Client: The target is a DUF1876 domain-containing protein from Amycolatopsis: MTGTEPTMTDKWTIDVSLQHEPYRVRAEALLRLEDGGEFVGVGIAEAGLRNGSTSQIGAYLAVTRALSDLTAELLETVASDVARSIEVDGLLATPSTN

The starting antibody Fv is: VH: EVQLVESGGGLVQPKGSLKLSCATSGFIFIDYNMHWVRQAPGKDLEWVARIRSESNGYATYYAASVKDRITISRDDSQSMLYLEMNSLRSEDTAMYYCVRDKTDTPRGVLRFWGQGTTLTVSS VL: EIQMTQTTSSLSASLGDRVTISCRASQDISDFLNWYQQQPDGAVKLLIYYADVLLSGVPSRFSGSGSGTDYSLTITNLEQEDIATYFCQQSDVLPLTFGGGTKLEIK

A model of the two together, with the target as the first chain:
């Protein structure tokens, strides 16, 4: 809990790290929730056999792919959690038998 | 939620033809590469074919064992994946899985698998 | 084609144990190696991609490691639900190819 005058909000962070290799860039996006939950997305862009300086485009593409991967996995997890909640509620609800 | 539901399996005679279908829902179908993977009874998983997303020109690639006998296709307006198989052989007997790739890149990470549909080619 | 070899076809272990499943590629696959779990009923799910990236929602007792031609899946604190067959698969070169699988049983 913060002591600020506005309402308290959760703070979530995304850390993006890049691993530069001679032939590719690997980006990793890590979403951390305040309760300790984490989600990961990974993106790879291959720079080919060009000189060892990874192009800015390659780095941007790898990060874009990592963020897209993270977004997709977060959405898939949310969809799964919602489905599980509906199943629990459905078990408590008893429609007419037969 | 992501759903992949295969259909169209059954018993067919050698040299016959069959078209497998996969109805998909819960994701934006046009954005993903799609695959077929099969498993003969008691055998290993075998990758069969891939069709890429629209943004990658629907490029197709086939395993050598099925090339020229099989056509993978998709209908993005109906979110359907298909596998048309001709000149069927006993070795094509297997459970066939519809599979969604994790991405539309050329790397195949097989994220979601359907329940499978069984094809049996009588001897 | 790249051949993927899992030399151990079957493993028995006790609940709580640590097991390691090996996978070898016939050539360097640059960490483009994925691990799948197949239940006895045939249902398949992805566990790990790009050699060591754990898919969100998969228990942290699963981990992947390796590079080049040699890769491993490690499961710690084995639970009853881990009874399954585990497959590796390479995505470096088409056609995609799978290892022969390792069936894990709890004794």
């Amino acid at each position: 809990m913060t002591g600020t005058e506005p309402t308290m909000t959760d703070k979530w962070t995304i850390d993006v790290s890049l691993q530069h290799e001679p032939y590719r860039v690997r980006a990793e996006a890590l979403l951390r929730l305040e309760d300790g939950g984490e989600f990961v997305g990974v993106g790879i862009a291959e720079a080919g056999l060009r000189n060892g300086s990874t192009s800015q485009i390659g780095a941007y593409l790898a990060v874009t792919r990592a963020l897209s991967d993270l977004t997709a996995e977060l959405l898939e997890t949310v969809a799964s959690d919602v489905a599980r909640s509906i199943e629990v509620d459905g078990l408590l609800a008893t429609p007419s038998t037969n | 939620e992501v759903q992949l539901v295969e259909s169209g399996g059954g018993l067919v005679q050698p040299k016959g033809s069959l078209k497998l279908s996969c109805a998909t829902s819960g994701f934006i179908f046009i954005d993903y590469n799609m695959h077929w993977v099969r498993q003969a009874p008691g055998k290993d998983l075998e990758w069969v074919a891939r069709i890429r997303s629209e943004s990658n020109g629907y490029a197709t690639y086939y395993a050598a064992s099925v090339k020229d006998r099989i056509t993978i296709s998709r209908d993005d307006s109906q979110s359907m994946l298909y596998l048309e198989m001709n000149s069927l052989r006993s070795e094509d007997t297997a459970m066939y899985y519809c599979v969604r790739d994790k991405t539309d890149t050329p790397r195949g990470v097989l994220r979601f698998w359907g329940q499978g549909t069984t094809l049996t080619v009588s001897s | 084609e790249i051949q993927m070899t899992q030399t151990t076809s079957s493993l028995s272990a006790s609940l709580g144990d640590r097991v390691t499943i090996s996978c070898r590629a016939s050539q360097d696959i640059s960490d483009f190696l994925n691990w799948y779990q197949q239940q006895p009923d045939g249902a398949v799910k992805l566990l790990i991609y790009y050699a060591d990236v754990l898919l969100s929602g998969v228990p942290s007792r699963f981990s992947g490691s390796g590079s080049g031609t040699d890769y491993s899946l490690t499961i710690t604190n084995l639970e009853q639900e881990d009874i399954a067959t585990y497959f590796c698969q390479q995505s470096d070169v088409l056609p995609l190819t799978f290892g022969g699988g390792t069936k894990l049983e709890i004794k």

What is the site like?

Consultant: Strands present V40, V42 and I44 alongside R24, R26 and E46, while a helical stretch carries R65 and the acidic D69, E73 and E76. Antibody residues take H: or L:, numbered sequentially along each chain; target residues have no prefix. All structures and binding effects here are computed, not measured.

Client: In the first trial, does H:F112→I/L:F32→E/L:L55→G gain affinity?

Consultant: No, predicted affinity falls. H:F112 originally rests against E76 and L:F32 against I44, while L:L55 grazes E73. The variant has no reliable pose, so blame cannot be assigned.

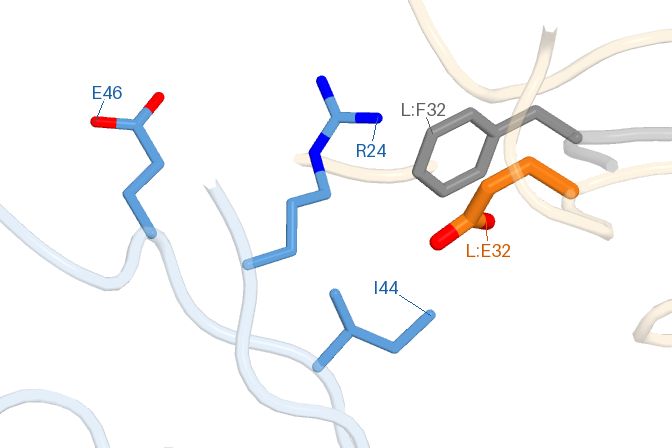
L:F32→E near R24, I44 and E46, with the old side chain gray, the new orange and target residues blue. Each close-up shows one of several predicted models, with close polar atoms joined by dashes; the description keeps to bonds found in a majority of the models.

Client: Where does L:F32→Y land relative to the baseline?

Consultant: Above it in the predictions, so it is carried forward. This CDR-L1 ring stays against I44, now also meets R24, and hydrogen-bonds to R24 and E46. Tyrosine's hydroxyl seems to suit this border between nonpolar and charged surface.

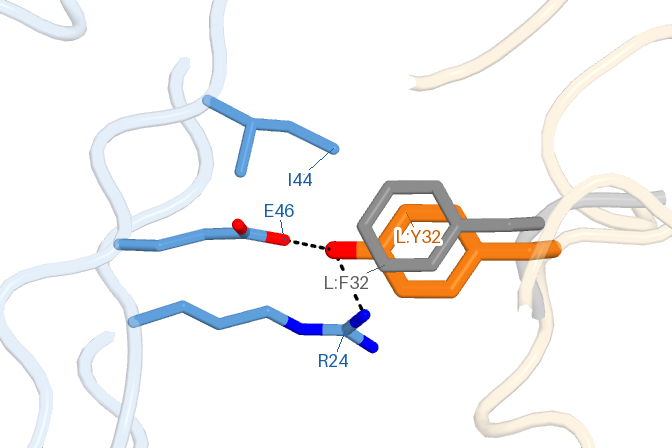
L:F32→Y with R24, I44 and E46.

Client: Is L:S30→P/L:Y32→M/L:S56→D expected to enhance or reduce affinity?

Consultant: It is expected to reduce it sharply. The original residues all form hydrogen bonds: L:S30 to R24's backbone, L:Y32 to R24 and E46, and L:S56 to V40's backbone. No dependable pose emerges to show which change matters.

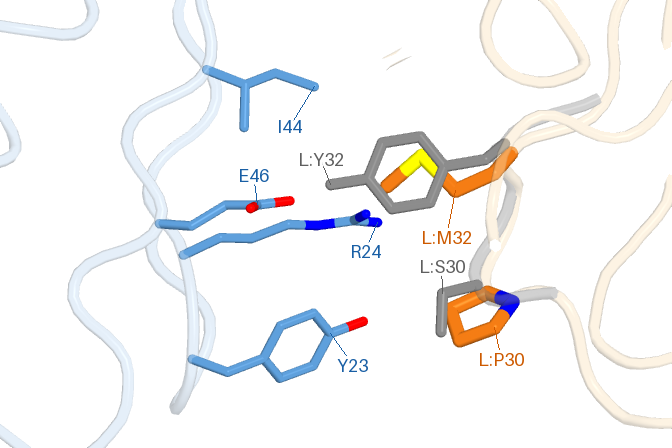
L:Y32→M/L:S30→P overlaid on the earlier pose, with Y23, R24, I44 and E46.

Client: Does H:F112→L/L:Y32→N/L:L55→R gain affinity?

Consultant: No, predicted affinity drops steeply. Asparagine lacks the ring and reach that L:Y32 uses against R24, I44 and E46. That may contribute, but the pose is uncertain and the residues beside E76 and E73 change too.

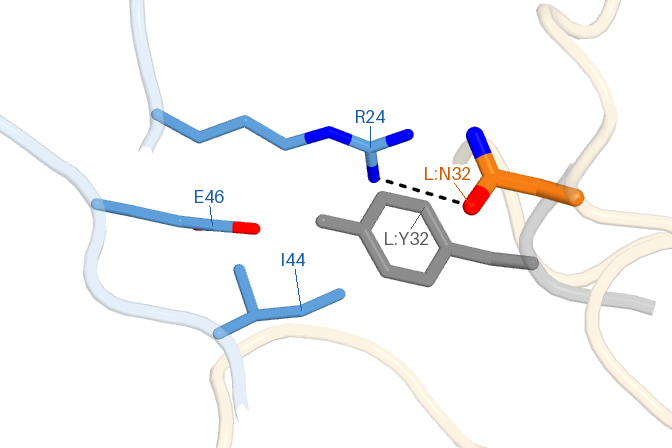
L:Y32→N with R24, I44 and E46.

Client: Where does H:F112→L alone land?

Consultant: On par in the predictions, and the baseline stays. Leucine only brushes E76, where phenylalanine lies against it. That contact seems dispensable, suggesting the previous trial's loss involves its light-chain substitutions.

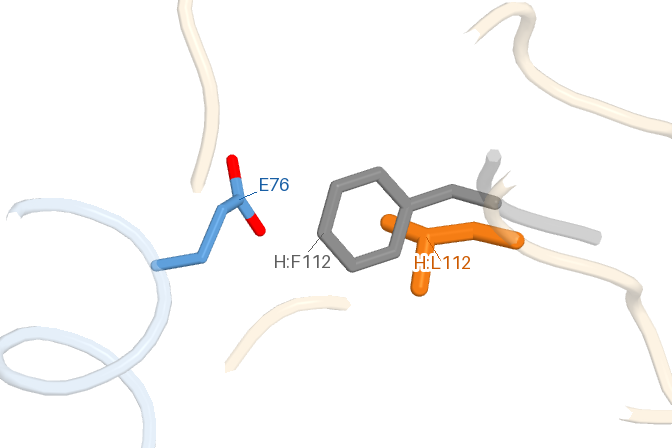
H:F112→L with E76.

Client: Is H:T105→Q expected to enhance or reduce affinity?

Consultant: It is expected to enhance it, and joins the baseline. Threonine at this CDR-H3 position has no lasting target contact. Glutamine lies along R65 and hydrogen-bonds to it, probably because the longer side chain brings its amide within reach.

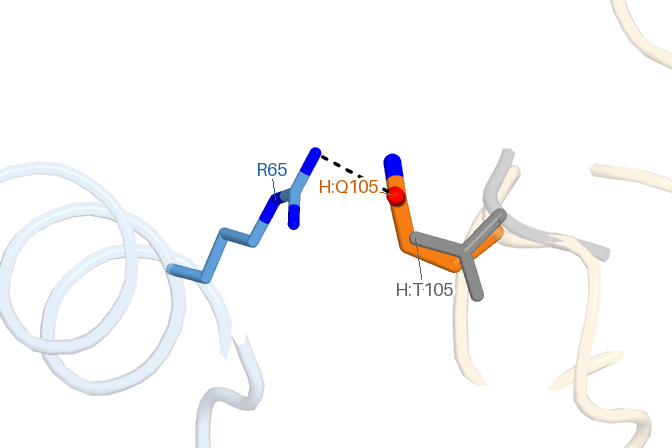
H:T105→Q with R65.

Client: Is H:T103→W a gain-of-affinity substitution?

Consultant: No, the predicted loss is large. Tryptophan presses against D69, which threonine hardly reaches, but H:Q105's bond to R65 disappears, as do contacts of H:V2 with E76 and L:V53 with V40. The bulk may displace its neighbors.

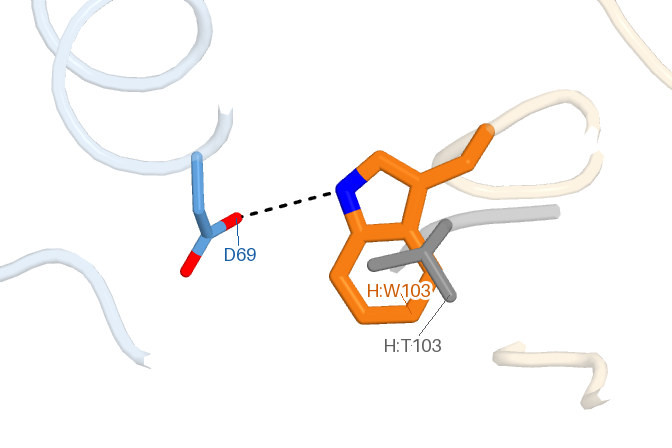
H:T103→W with D69.

Client: Where does H:R111→K/L:S30→Y/L:S56→N land?

Consultant: Above the baseline in the predictions, and all three are kept. H:K111 forms salt bridges with both E73 and E76, where arginine pairs only with E73. L:Y30 retains the bond to R24's backbone and adds packing against Y23 and R50. L:N56 keeps serine's contacts with F39 and V40 and adds a hydrogen bond to E73. Any of these might offset the lost H:V2–E76 and L:V53–V40 contacts; none is tested alone.

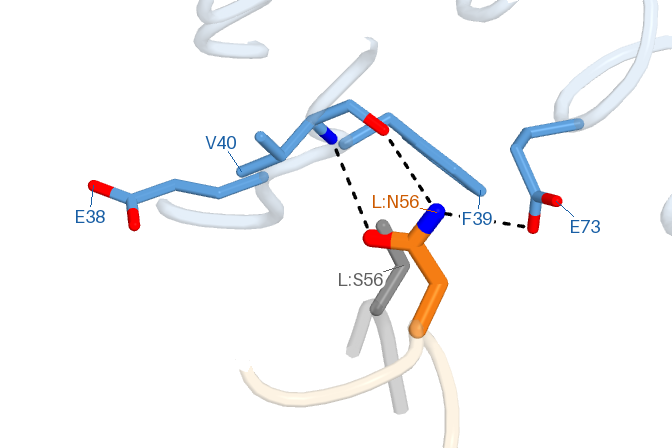
L:S56→N with E38, F39, V40 and E73.

Client: On this baseline, is H:T103→W expected to enhance or reduce affinity?

Consultant: It is expected to reduce it. Tryptophan now covers V42 as well as D69, but H:Q105 trades R65 for the backbones of V42 and I44, and L:D52 loses its salt bridge with R26. The added packing apparently cannot compensate.

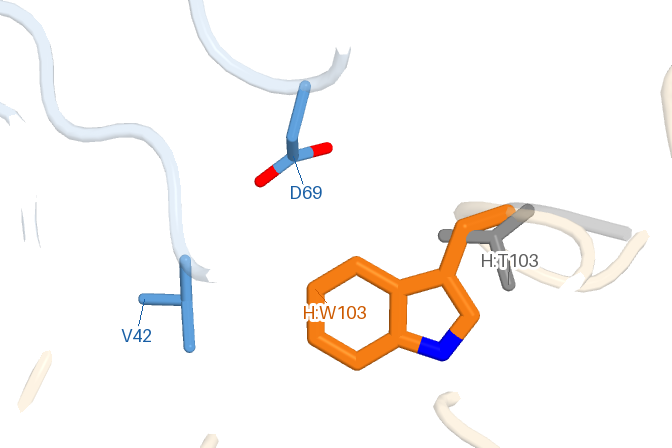
H:T103→W with V42 and D69.

Client: Does H:T103→W/L:Y50→D/L:V53→I gain affinity?

Consultant: No, computed affinity falls. H:W103 adds a hydrogen bond to D69, L:D50 swaps tyrosine's packing on V42 and I44 for a salt bridge with R26, and L:I53 shifts from V42 to V40. Meanwhile the H:Q105–R65 and H:R107–E46 links break, and H:R52 approaches the like-charged R65. No single cause can be isolated.

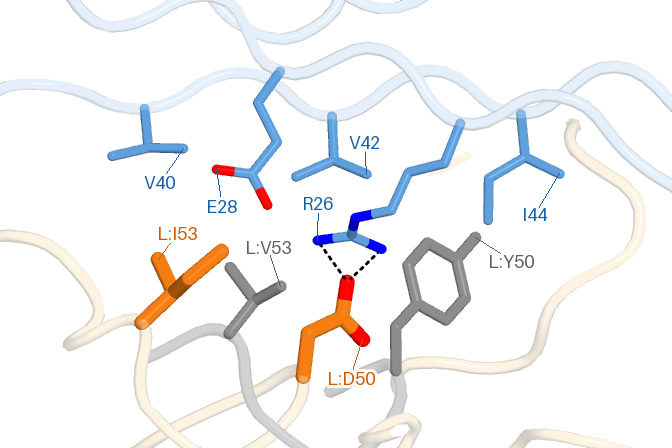
L:V53→I/L:Y50→D with R26, E28, V40, V42 and I44.

Client: Where does H:N56→D/H:P106→D/L:V53→I land?

Consultant: Below the baseline, as modelled. L:I53 extends valine's V42 contact to E28 and V40, while neither heavy-chain position steadily touches the target, before or after. H:Q105 again loses its bond to R65, perhaps because removing the adjacent proline loosens the loop.

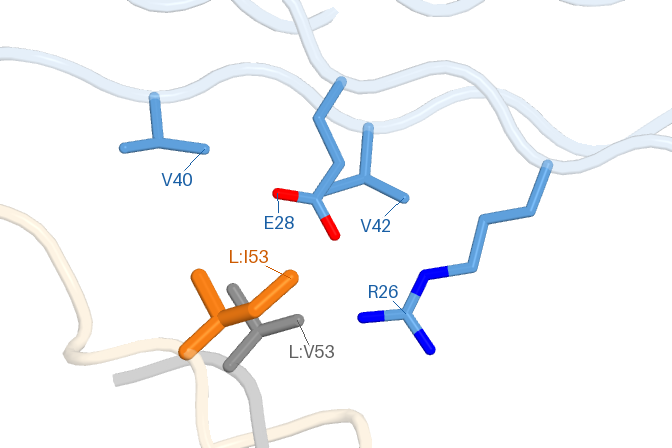
L:V53→I with R26, E28, V40 and V42.

Client: Is H:K102→L/L:Y30→W/L:N56→V expected to enhance or reduce affinity?

Consultant: It is expected to reduce it greatly. Leucine cannot form H:K102's salt bridges with D69 and E73, valine lacks L:N56's hydrogen-bonding amide, and tryptophan enlarges the ring beside Y23 and R50. With no trustworthy pose, these are only possible causes.

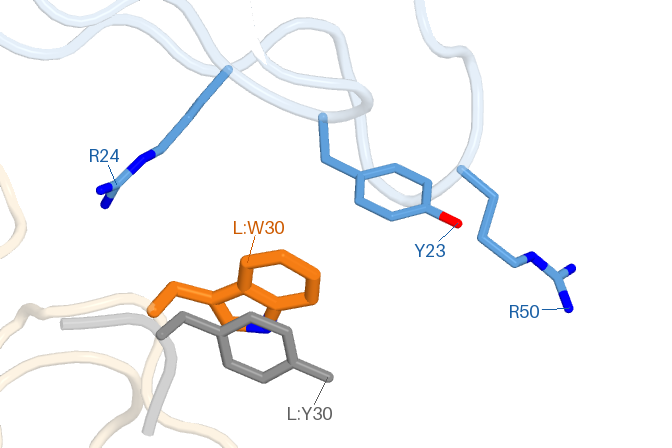
L:Y30→W with Y23, R24 and R50.

Client: Does H:Y32→P/H:R100→K/H:T103→N gain affinity?

Consultant: No, predicted affinity declines. H:K100 preserves the salt bridge with E76 and H:N103 gains a hydrogen bond to D69, but proline gives up H:Y32's faint contact with A72 and E76. The H:Q105–R65 bond also goes, along with H:F112–E76 and L:N56–F39 packing. Together these losses may outweigh the gain.

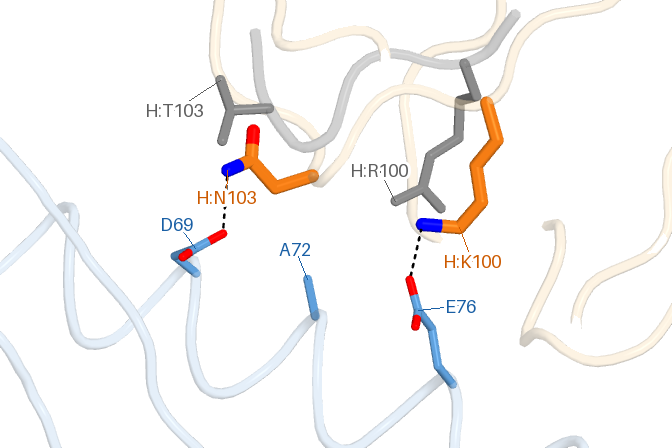
H:R100→K/H:T103→N with D69, A72 and E76.

Client: Where does H:R100→M land?

Consultant: Below the baseline in the predictions. Arginine forms a salt bridge with E76, whereas methionine, long but uncharged, finds no stable partner. Positive charge seems to be what counts here.

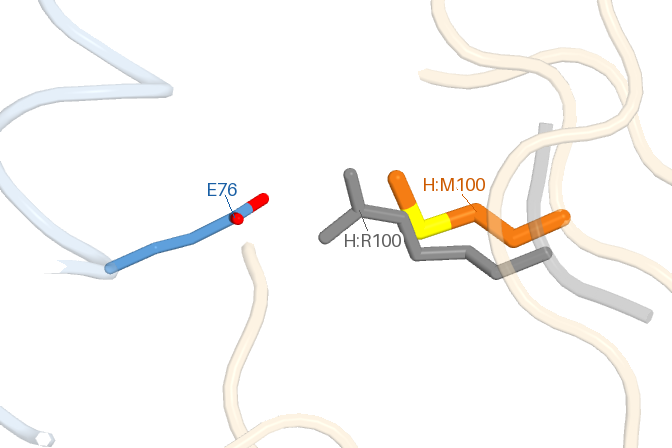
H:R100→M with E76.

Client: Is L:V53→N expected to enhance or reduce affinity?

Consultant: It is expected to reduce it severely. This CDR-L2 residue exchanges nonpolar contact with V42 for a hydrogen bond to R26, and L:Y32 loses its bonds to R24 and E46. A polar group here seems to unsettle the fit across the strands.

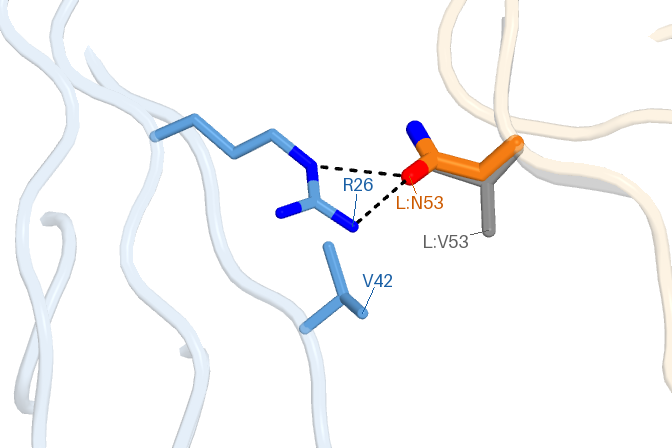
L:V53→N with R26 and V42, the previous binder overlaid on the new pose.

Client: Which design is best overall?

Consultant: The one carrying H:T105→Q/H:R111→K/L:S30→Y/L:F32→Y/L:S56→N: VH: EVQLVESGGGLVQPKGSLKLSCATSGFIFIDYNMHWVRQAPGKDLEWVARIRSESNGYATYYAASVKDRITISRDDSQSMLYLEMNSLRSEDTAMYYCVRDKTDQPRGVLKFWGQGTTLTVSS VL: EIQMTQTTSSLSASLGDRVTISCRASQDIYDYLNWYQQQPDGAVKLLIYYADVLLNGVPSRFSGSGSGTDYSLTITNLEQEDIATYFCQQSDVLPLTFGGGTKLEIK

It is predicted to bind far better than the start, with moderate confidence in the modelled interface.

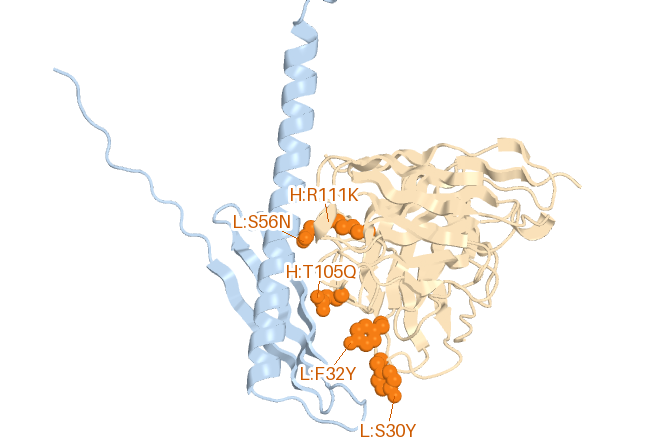
The final complex, target pale blue and binder pale orange, with changed side chains as orange spheres.

Client: What does this target want from a binder?

Consultant: The predictions favor positive side chains at H:100, H:102 and H:111 facing D69, E73 and E76, and glutamine at H:105 reaching R65. On the strands, they favor tyrosine at L:32 spanning R24, I44 and E46, with L:Y50 and a nonpolar L:53 covering V42. L:Y30 and L:N56 extend the edges, though they are supported only together with H:K111. Further salt bridges pair H:R107 with E46, L:D31 with R24, L:D52 with R26 and L:D92 with R50.

H:112 tolerates leucine, but the predictions argue against tryptophan at H:103, an uncharged H:100 and asparagine at L:53. Avoid gaining a contact at the expense of established ones, particularly the H:Q105–R65 bond, whose loss repeatedly accompanies weaker predicted binding.